The target is a Zf-RVT domain-containing protein from Cephalotus follicularis.

Target sequence: MSLGIVDSATCAFNCGDNENVAHLFFACPYSSYVWKKVLGFCNIFRSLLPWLDEIQWMVDHSRGKTLSQNLRKLAFGVTTYHIWMERNRRCFRNTYLPPEEIISRIQGEVAAKLSIIARDRSYGEREHSLCINWGINTC

Starting nanobody, numbered sequentially along the chain rather than by an antibody scheme: QVQLQESGGGLVQPGGSLRLSCAASGDTSNGFILGWYRQSPGKQRELVATIIEIIGLPHVYSVKGRFTISRENAKNAWYLQMNSLKPEDTGVYYCHAASLRERESWGQGTQVTVSS

The predicted pose of the binder on its target:
């Protein structure tokens, strides 16, 4: 049975592996590069985890409503979306974007959404560093 | 495996509205990418709208401002509200789900025709 227009469930990023959710997020070289950069913008410098462990890590470290916790939730969701969209672009439209363009789109969307959350609040030096990473002037 | 069924398609005049429904059977509690796609004659399938909900923060995306996706968790269903319809919106609309443990699932499609 066809799962869309993909060829034998081969990874849409042509990395030599088969596609599945655990590969797409974030074992594929394309997606791992993107996610590692995004984690860096969140001041998180660790090895990437298998998909289910990435989810669990995010749950454990993003339970509250601080700026950094909201940022992590946004970054994770927005990154997942843009990787999914690039996979769809390659599967259905036979067009592709380089990972730097995906990172740029993630940065813009996260910055816009986080700016709304950060409005009318006072933040310390740690939060200011995160705002600088994401290009948010009003922290 | 999750099975998806679309409803709500049909013939509508330009400027009109339609609401498509996707009903899921099976366990979608692990589903975190839900969406609507469309395919016009002679064209490639394209995303219309999606909801991504992974860690308690849903992210809602719609390609066109005239279209809105929404989810009703209690009914295991999601919807596409299409307003100000134009002839170019004519096509087959598919609902879609992807989860942690399963490959993505697609509905059989529902025809939307916008014509005077």
């Amino acid at each position: 049975m066809s799962l869309g227009i993909v060829d034998s469930a081969t990874c849409a990023f042509n990395c030599g592996d088969n596609e599945n959710v655990a590969h797409l997020f974030f074992a594929c070289p394309y997606s791992s590069y993107v996610w590692k950069k995004v984690l860096g913008f969140c001041n998180i410098f660790r090895s990437l985890l298998p998909w289910l462990d990435e989810i669990q890590w995010m749950v454990d470290h993003s339970r509250g409503k601080t700026l950094s916790q909201n940022l992590r939730k946004l970054a994770f969701g927005v990154t997942t979306y843009h990787i999914w969209m690039e996979r769809n672009r390659r599967c259905f439209r036979n067009t592709y974007l380089p990972p730097e363009e995906i990172i740029s789109r993630i940065q813009g969307e996260v910055a816009a959404k986080l700016s709304i959350i950060a409005r009318d609040r006072s933040y310390g030096e740690r939060e200011h560093s995160l705002c600088i990473n994401w290009g948010i002037n009003t922290c | 495996q999750v099975q998806l069924q679309e409803s709500g398609g049909g013939l509508v005049q330009p400027g009109g509205s339609l609401r498509l429904s996707c009903a899921a059977s099976g366990d979608t509690s692990n589903g975190f990418i839900l969406g609507w796609y469309r395919q016009s004659p002679g064209k490639q399938r394209e995303l219309v709208a999606t909801i991504i909900e992974i860690i308690g923060l849903p992210h809602v995306y719609s390609v066109k401002g005239r279209f809105t996706i929404s989810r009703e968790n209690a009914k295991n269903a999601w919807y596409l509200q299409m307003n100000s319809l134009k002839p170019e919106d004519t096509g087959v609309y598919y609902c879609h789900a992807a989860s942690l443990r399963e490959r993505e699932s697609w509905g059989q499609g529902t025809q939307v025709t916008v014509s005077s």

All structures and binding effects described here come from a prediction model, and none has been measured at the bench.

The first step combines L57K in CDR2 with E104D in CDR3, and gives a poorer predicted binder than the starting design, our initial baseline. Binder L57 rests against target K73, while E104 forms a salt bridge with target R87. The variant cannot be placed reliably, but lysine would bring like charges together, and the shorter aspartate may struggle to reach the arginine.

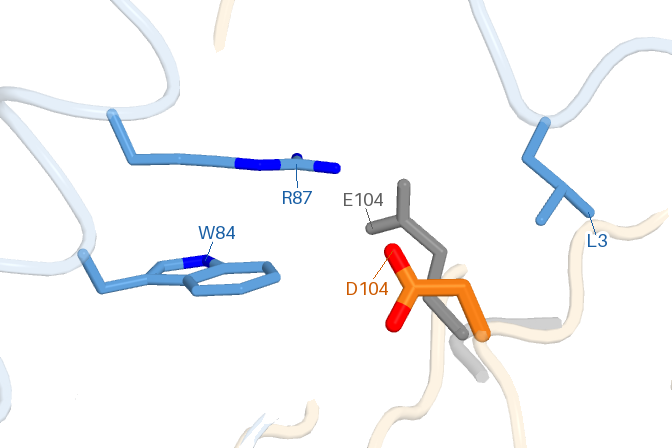
E104D, overlaid on the baseline pose near target L3, W84 and R87, with the old side chain gray, the new one orange and target residues blue. The close-ups each come from a single predicted structure, whose polar contacts are dashed; the text goes by what most predictions agree on, which may be fewer bonds.

With I33G in CDR1 and A98I in CDR3, the design is far less likely to bind, by the model. Binder I33 lies against target F25 and W84, and A98 only grazes W84. No dependable pose emerges. Glycine removes a side chain from this aromatic patch, and the branched isoleucine at 98 may be a poor replacement.

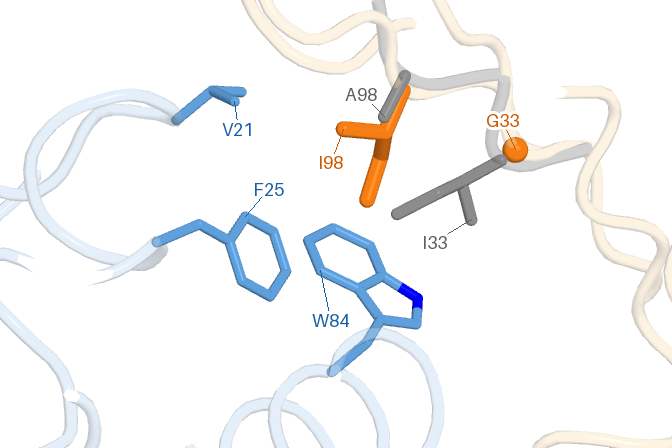
A98I and I33G, overlaid on the baseline pose beside target V21, F25 and W84.

Next come I33F and, in CDR2, I55Y, a pair strongly disfavored by the calculation. In the baseline, binder I55 sits among target M58, V59, K73 and F76, a largely greasy site between helices. Both substitutions add rigid rings that could crowd the interface, though the variant's placement is too uncertain to say.

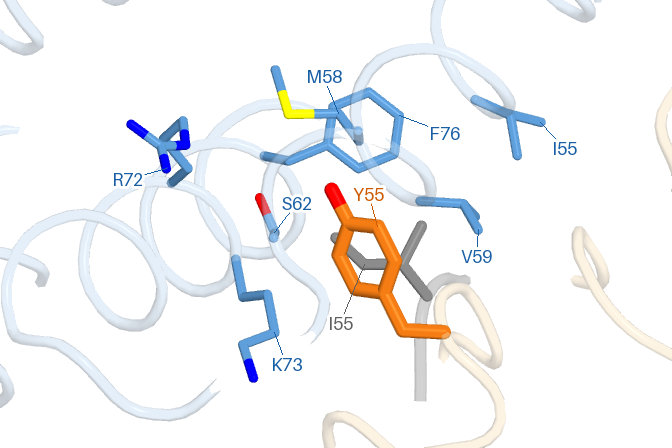
I55Y with target I55, M58, V59, S62, R72, K73 and F76.

Pairing I55Y with L57Y also scores far below the baseline in the prediction. The aliphatic side chains that meet target K73 and its hydrophobic neighbors both become tyrosines, and the model settles on no clear arrangement. The recurrence of binder Y55 makes it the natural suspect.

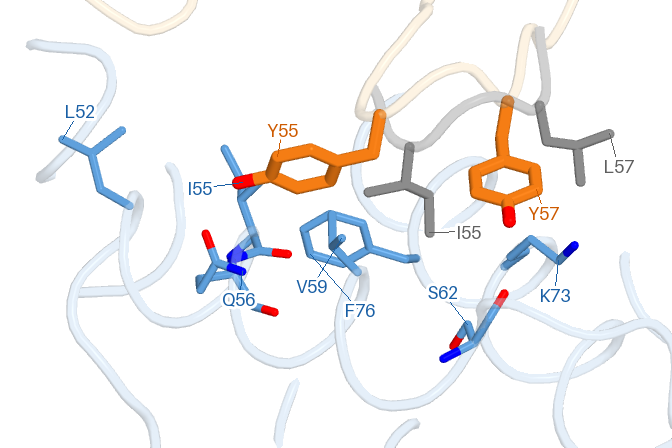
I55Y and L57Y, overlaid on the baseline pose near target V59, K73 and F76.

I33F together with L57D leaves predicted binding about unchanged. The pose shifts, but binder F33 still meets target F25 and W84, while D57 gives up the contact with K73 and makes no lasting salt bridge. Phenylalanine can therefore be accommodated at 33, which adds to the suspicion of Y55.

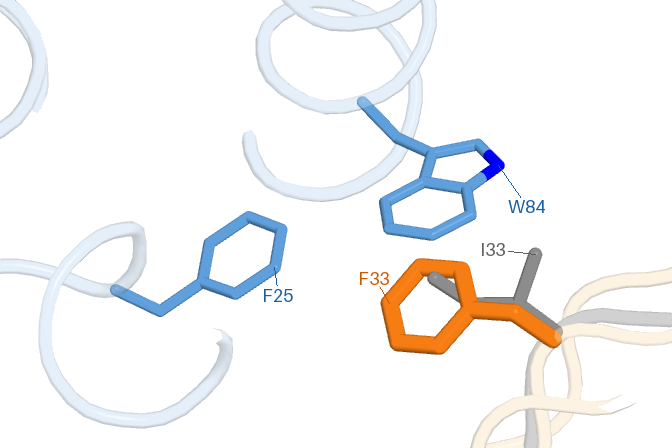
I33F beside target F25 and W84.

The substitutions I55S and L100F make a poorer predicted binder. Binder L100, in CDR3, normally nestles against target W51, L52 and I55. Serine would leave the hydrophobic site around target M58 and F76 underfilled, and phenylalanine may fit less well than leucine, but there is no trustworthy pose to check either idea.

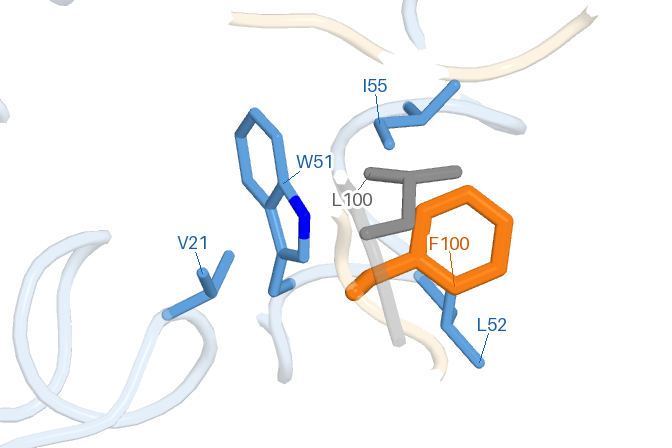
L100F near target V21, W51, L52 and I55.

For I55L with L57T, the calculation sees essentially no difference. Binder L55 keeps target M58, V59 and F76 and trades K73 for target I55, while T57 has no persistent partner. An aliphatic side chain of the same size seems acceptable at 55, and the contact from 57 again looks dispensable.

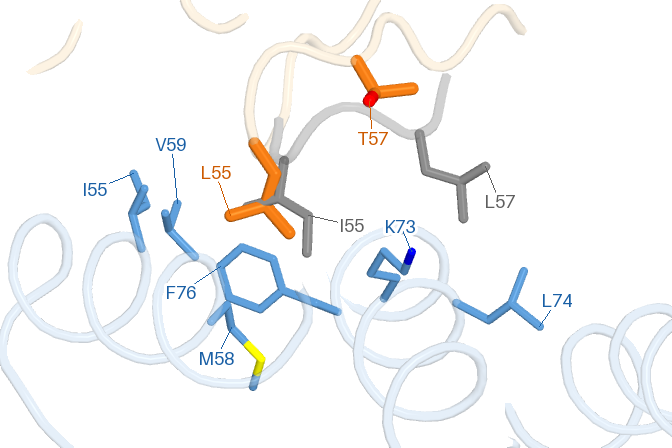
I55L and L57T with target I55, M58, V59, K73, L74 and F76.

I54V in CDR2 with S99Y in CDR3 yields a far better predicted binder, and both enter the baseline. Binder V54 retains target I55 and F76 but lets go of W51 and T80, and Y99 merely brushes target V21, as serine did. Elsewhere, binder F32 gains target V21 and F25, L100 loses target L52, and framework Q44 and W106 leave target F92. The loops may be seating differently, but the substituted residues' own contacts do not explain the gain.

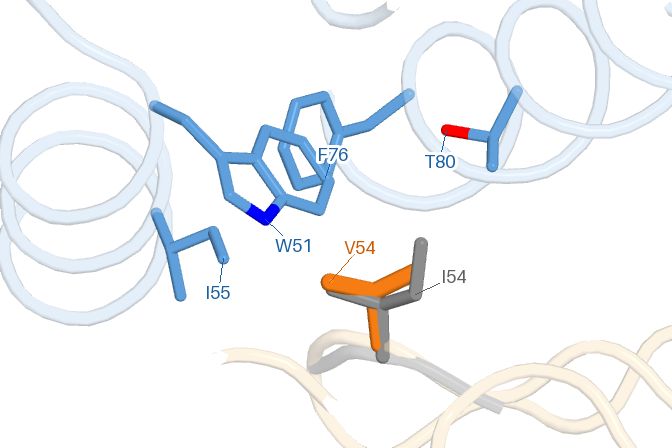
I54V among target W51, I55, F76 and T80.

The following step, I52A in CDR2 plus E104D, is heavily disfavored by the calculation. Binder I52 leans on target Y81, and E104 touches target L3 and pairs with R87, albeit near the like-charged E19. Shortening both side chains plausibly weakens both the packing and the salt bridge, though the resulting pose is unreliable.

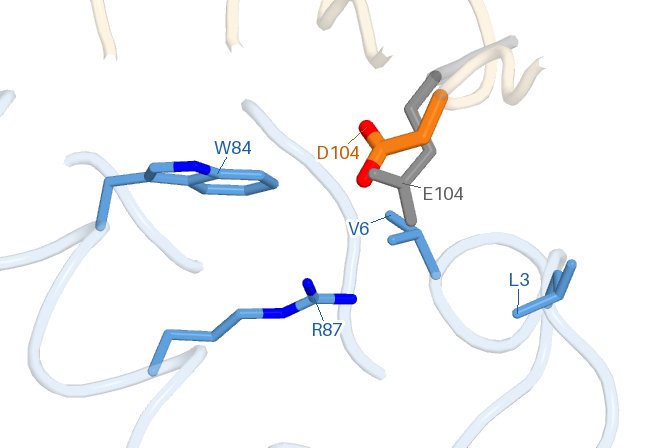
E104D near target L3, V6, W84 and R87.

Introducing I52D and L100E makes the nanobody much less likely to bind, by the model, and no convincing complex forms. Binder I52 covers target Y81, and L100 covers target W51 and I55. Carboxylates would be costly to strip of water against such nonpolar surfaces.

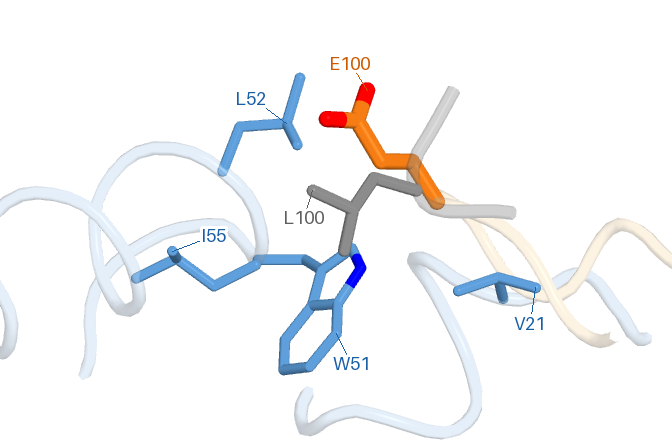
L100E, overlaid on the baseline pose near target V21, W51, L52 and I55.

I55Y with L57D scores far below the baseline in the prediction. Binder I55 occupies its usual site and L57 spans target K73 and L74, whereas the variant has no well-defined position. D57 was tolerated in an earlier background, and Y55 has fared badly with every partner, so the tyrosine is probably too bulky or polar here.

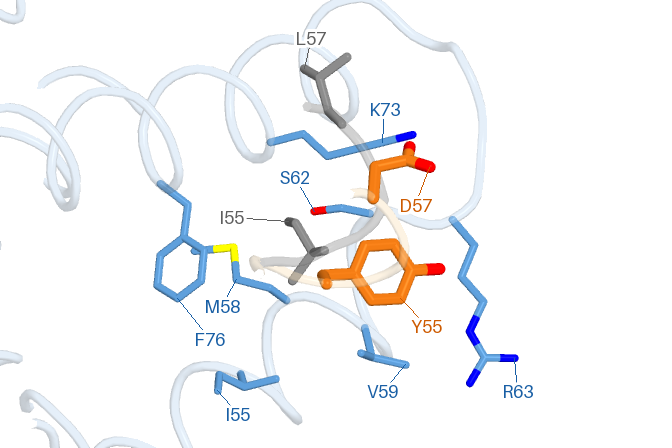
I55Y and L57D near target M58, V59, R63, K73 and F76.

P58D in CDR2 and A98L are favored by the calculation and carried forward. Binder position 58 makes no sustained contact as either residue. L98, however, reaches target V21 and W84, which alanine does not steadily touch in this baseline; binder Q44 also regains target F92, and W106 finds target I5. Leucine filling a hydrophobic gap is an attractive explanation, though P58D could contribute through loop shape.

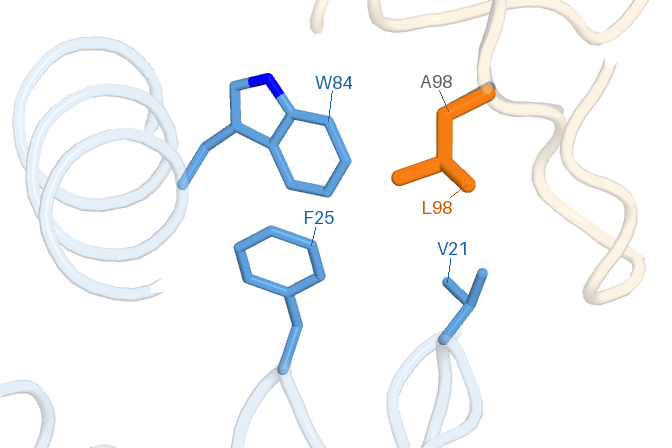
A98L with target V21, F25 and W84.

Substituting Y99I and E102P in CDR3 produces a much poorer predicted binder. Binder I99 loses the tyrosine's glancing contact with target V21, P102 keeps V21 but drops target N20, and binder F32 also comes off V21. These modest losses suggest that the real cost may lie in loop conformation, which proline and a β-branched residue both restrict.

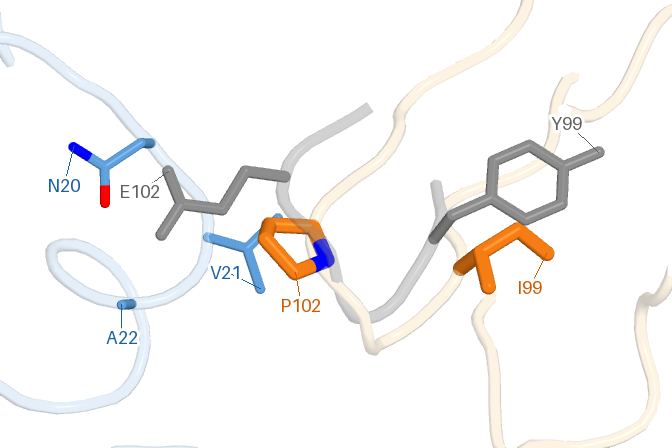
E102P and Y99I beside target N20, V21 and A22.

G31I in CDR1 with I55L scores above the baseline in the prediction, and both are kept. Binder 31 has no regular target contact before or after, and L55 holds target M58, K73 and F76 while releasing V59. Binder I52, V54 and L57 gain target W84, G77 and L74, respectively. In the framework, Y37 loses its hydrogen bond to target W84, Q44 its contact with F92, and E46 its salt bridge to R93. CDR2 seems to settle more closely, but neither substitution can be credited alone.

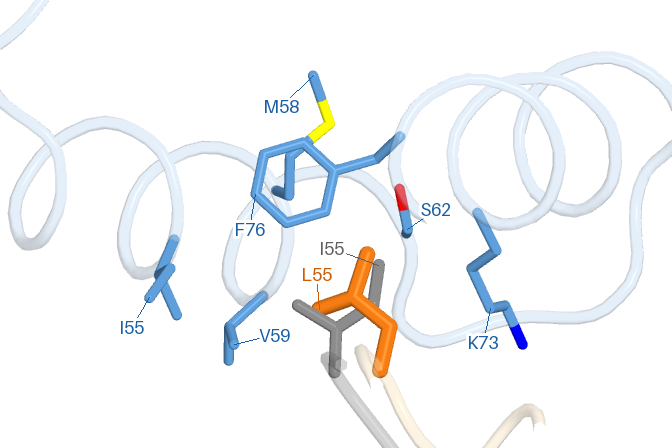
I55L among target I55, M58, V59, S62, K73 and F76.

F32L in CDR1 and L100I come out level in the calculation, so the baseline stays. Binder L32 keeps target F25 and W51 and exchanges V21 for T80. I100 preserves a backbone hydrogen bond to target W51 while its side chain moves from W51 to target I55. Binder E102 gains hydrogen bonds to the backbone of target V21 and A22, and L98 gains target I5, but E104 and W106 lose target L3 and I5. The exchanges appear to cancel.

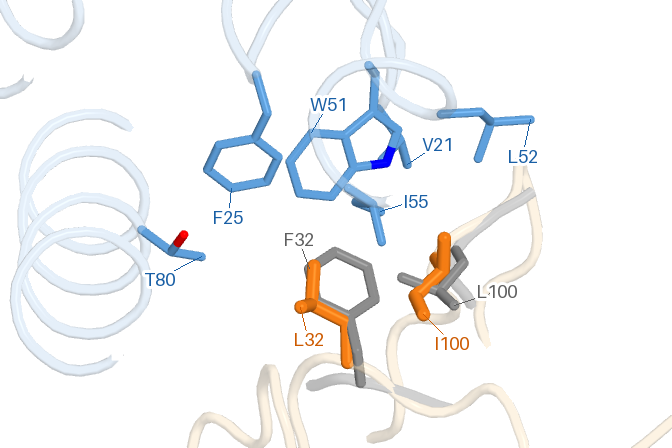
F32L and L100I near target V21, F25, W51, L52, I55 and T80.

With I52M and the CDR3 substitution R101L, the design is far less likely to bind, by the model. Binder M52 adds target T80 to Y81 and W84, but L101 scarcely reaches target L52, against which arginine lay. Binder H96 leaves target W84, and the hydrogen bonds from Y37 to target N88 and from the L100 backbone to target W51 disappear. The extra packing at 52 apparently cannot offset the wider loosening.

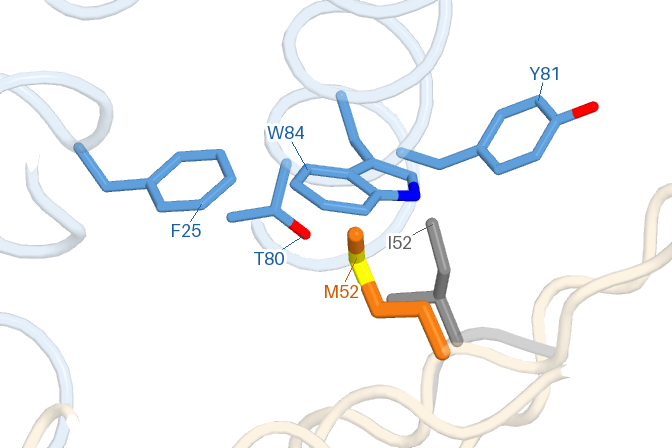
I52M with target F25, T80, Y81 and W84.

F32E combined with L100I is strongly disfavored by the calculation. Binder E32 keeps only target V21, abandoning F25 and W51. I100 moves from target W51 to L52 and forms backbone hydrogen bonds with V21 and A22, while E102 and E104 lose their packing. New contacts from binder R45 to target F92 and E104 to R87 do not compensate. Since L100I was tolerated alongside L32, the charge facing aromatic rings is the likely cause.

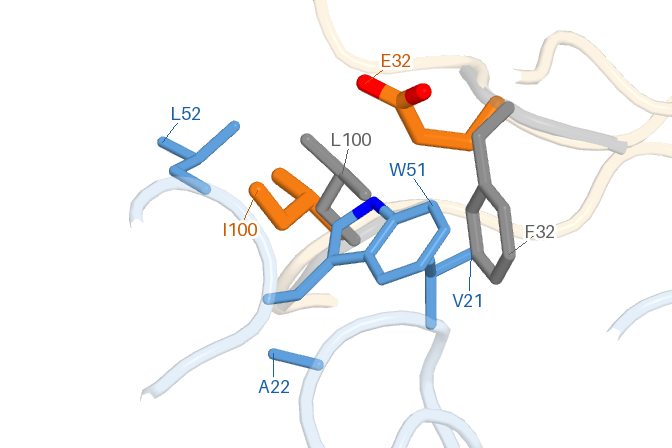
L100I and F32E near target V21, A22, W51 and L52, with the old binder overlaid on the new pose.

V54E with R101L gives a far poorer predicted binder, in a different pose. Binder E54 retains target G77 but loses F76, and L101 leaves target L52 for I117, with a backbone hydrogen bond to N70. Glutamate seems ill suited to the nonpolar surface at 54, although R101L has now accompanied a large drop twice and may share the blame.

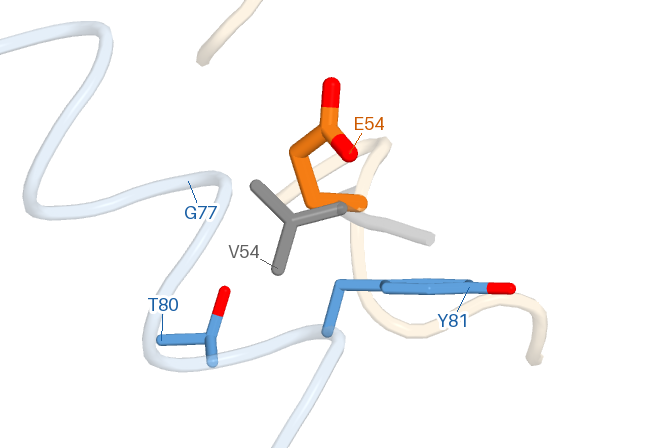
V54E near target G77, T80 and Y81, with the old binder overlaid on the new pose.

The best design overall carries G31I, I54V, I55L, P58D, A98L and S99Y. It is a far better predicted binder than the start, with a confidently modelled interface.

Final sequence: QVQLQESGGGLVQPGGSLRLSCAASGDTSNIFILGWYRQSPGKQRELVATIIEVLGLDHVYSVKGRFTISRENAKNAWYLQMNSLKPEDTGVYYCHALYLRERESWGQGTQVTVSS

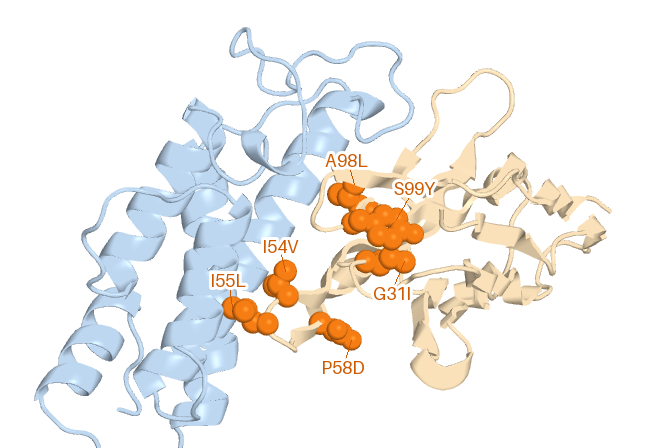
The final complex, with the target pale blue, the binder pale orange and side chains that differ from the start as orange spheres.

For this target, the predictions favor well-fitted hydrophobic side chains along its helices. In CDR2, the binder does best with isoleucine at 52 against target Y81 and W84, a small aliphatic residue at 54 against F76 and G77, and leucine or isoleucine at 55 by M58 and F76. Position 57 is more forgiving. Target V21, F25, W51 and W84 suit phenylalanine or leucine at binder 32, a sizeable hydrophobe at 33, leucine at 98, and leucine or isoleucine at 100. Binder Y37, L47, H59 and Y61 extend the interface over target Y81, M85 and N88, though they are never varied.

The calculations also favor keeping binder Y99, R101, E102 and E104. They argue against acidic residues at 32, 52, 54 and 100, tyrosine at 55, proline at 102, and very small side chains at 33, 52 or 55. Because every step changes two residues at once, these preferences remain inferences, best supported for avoiding Y55 and E32.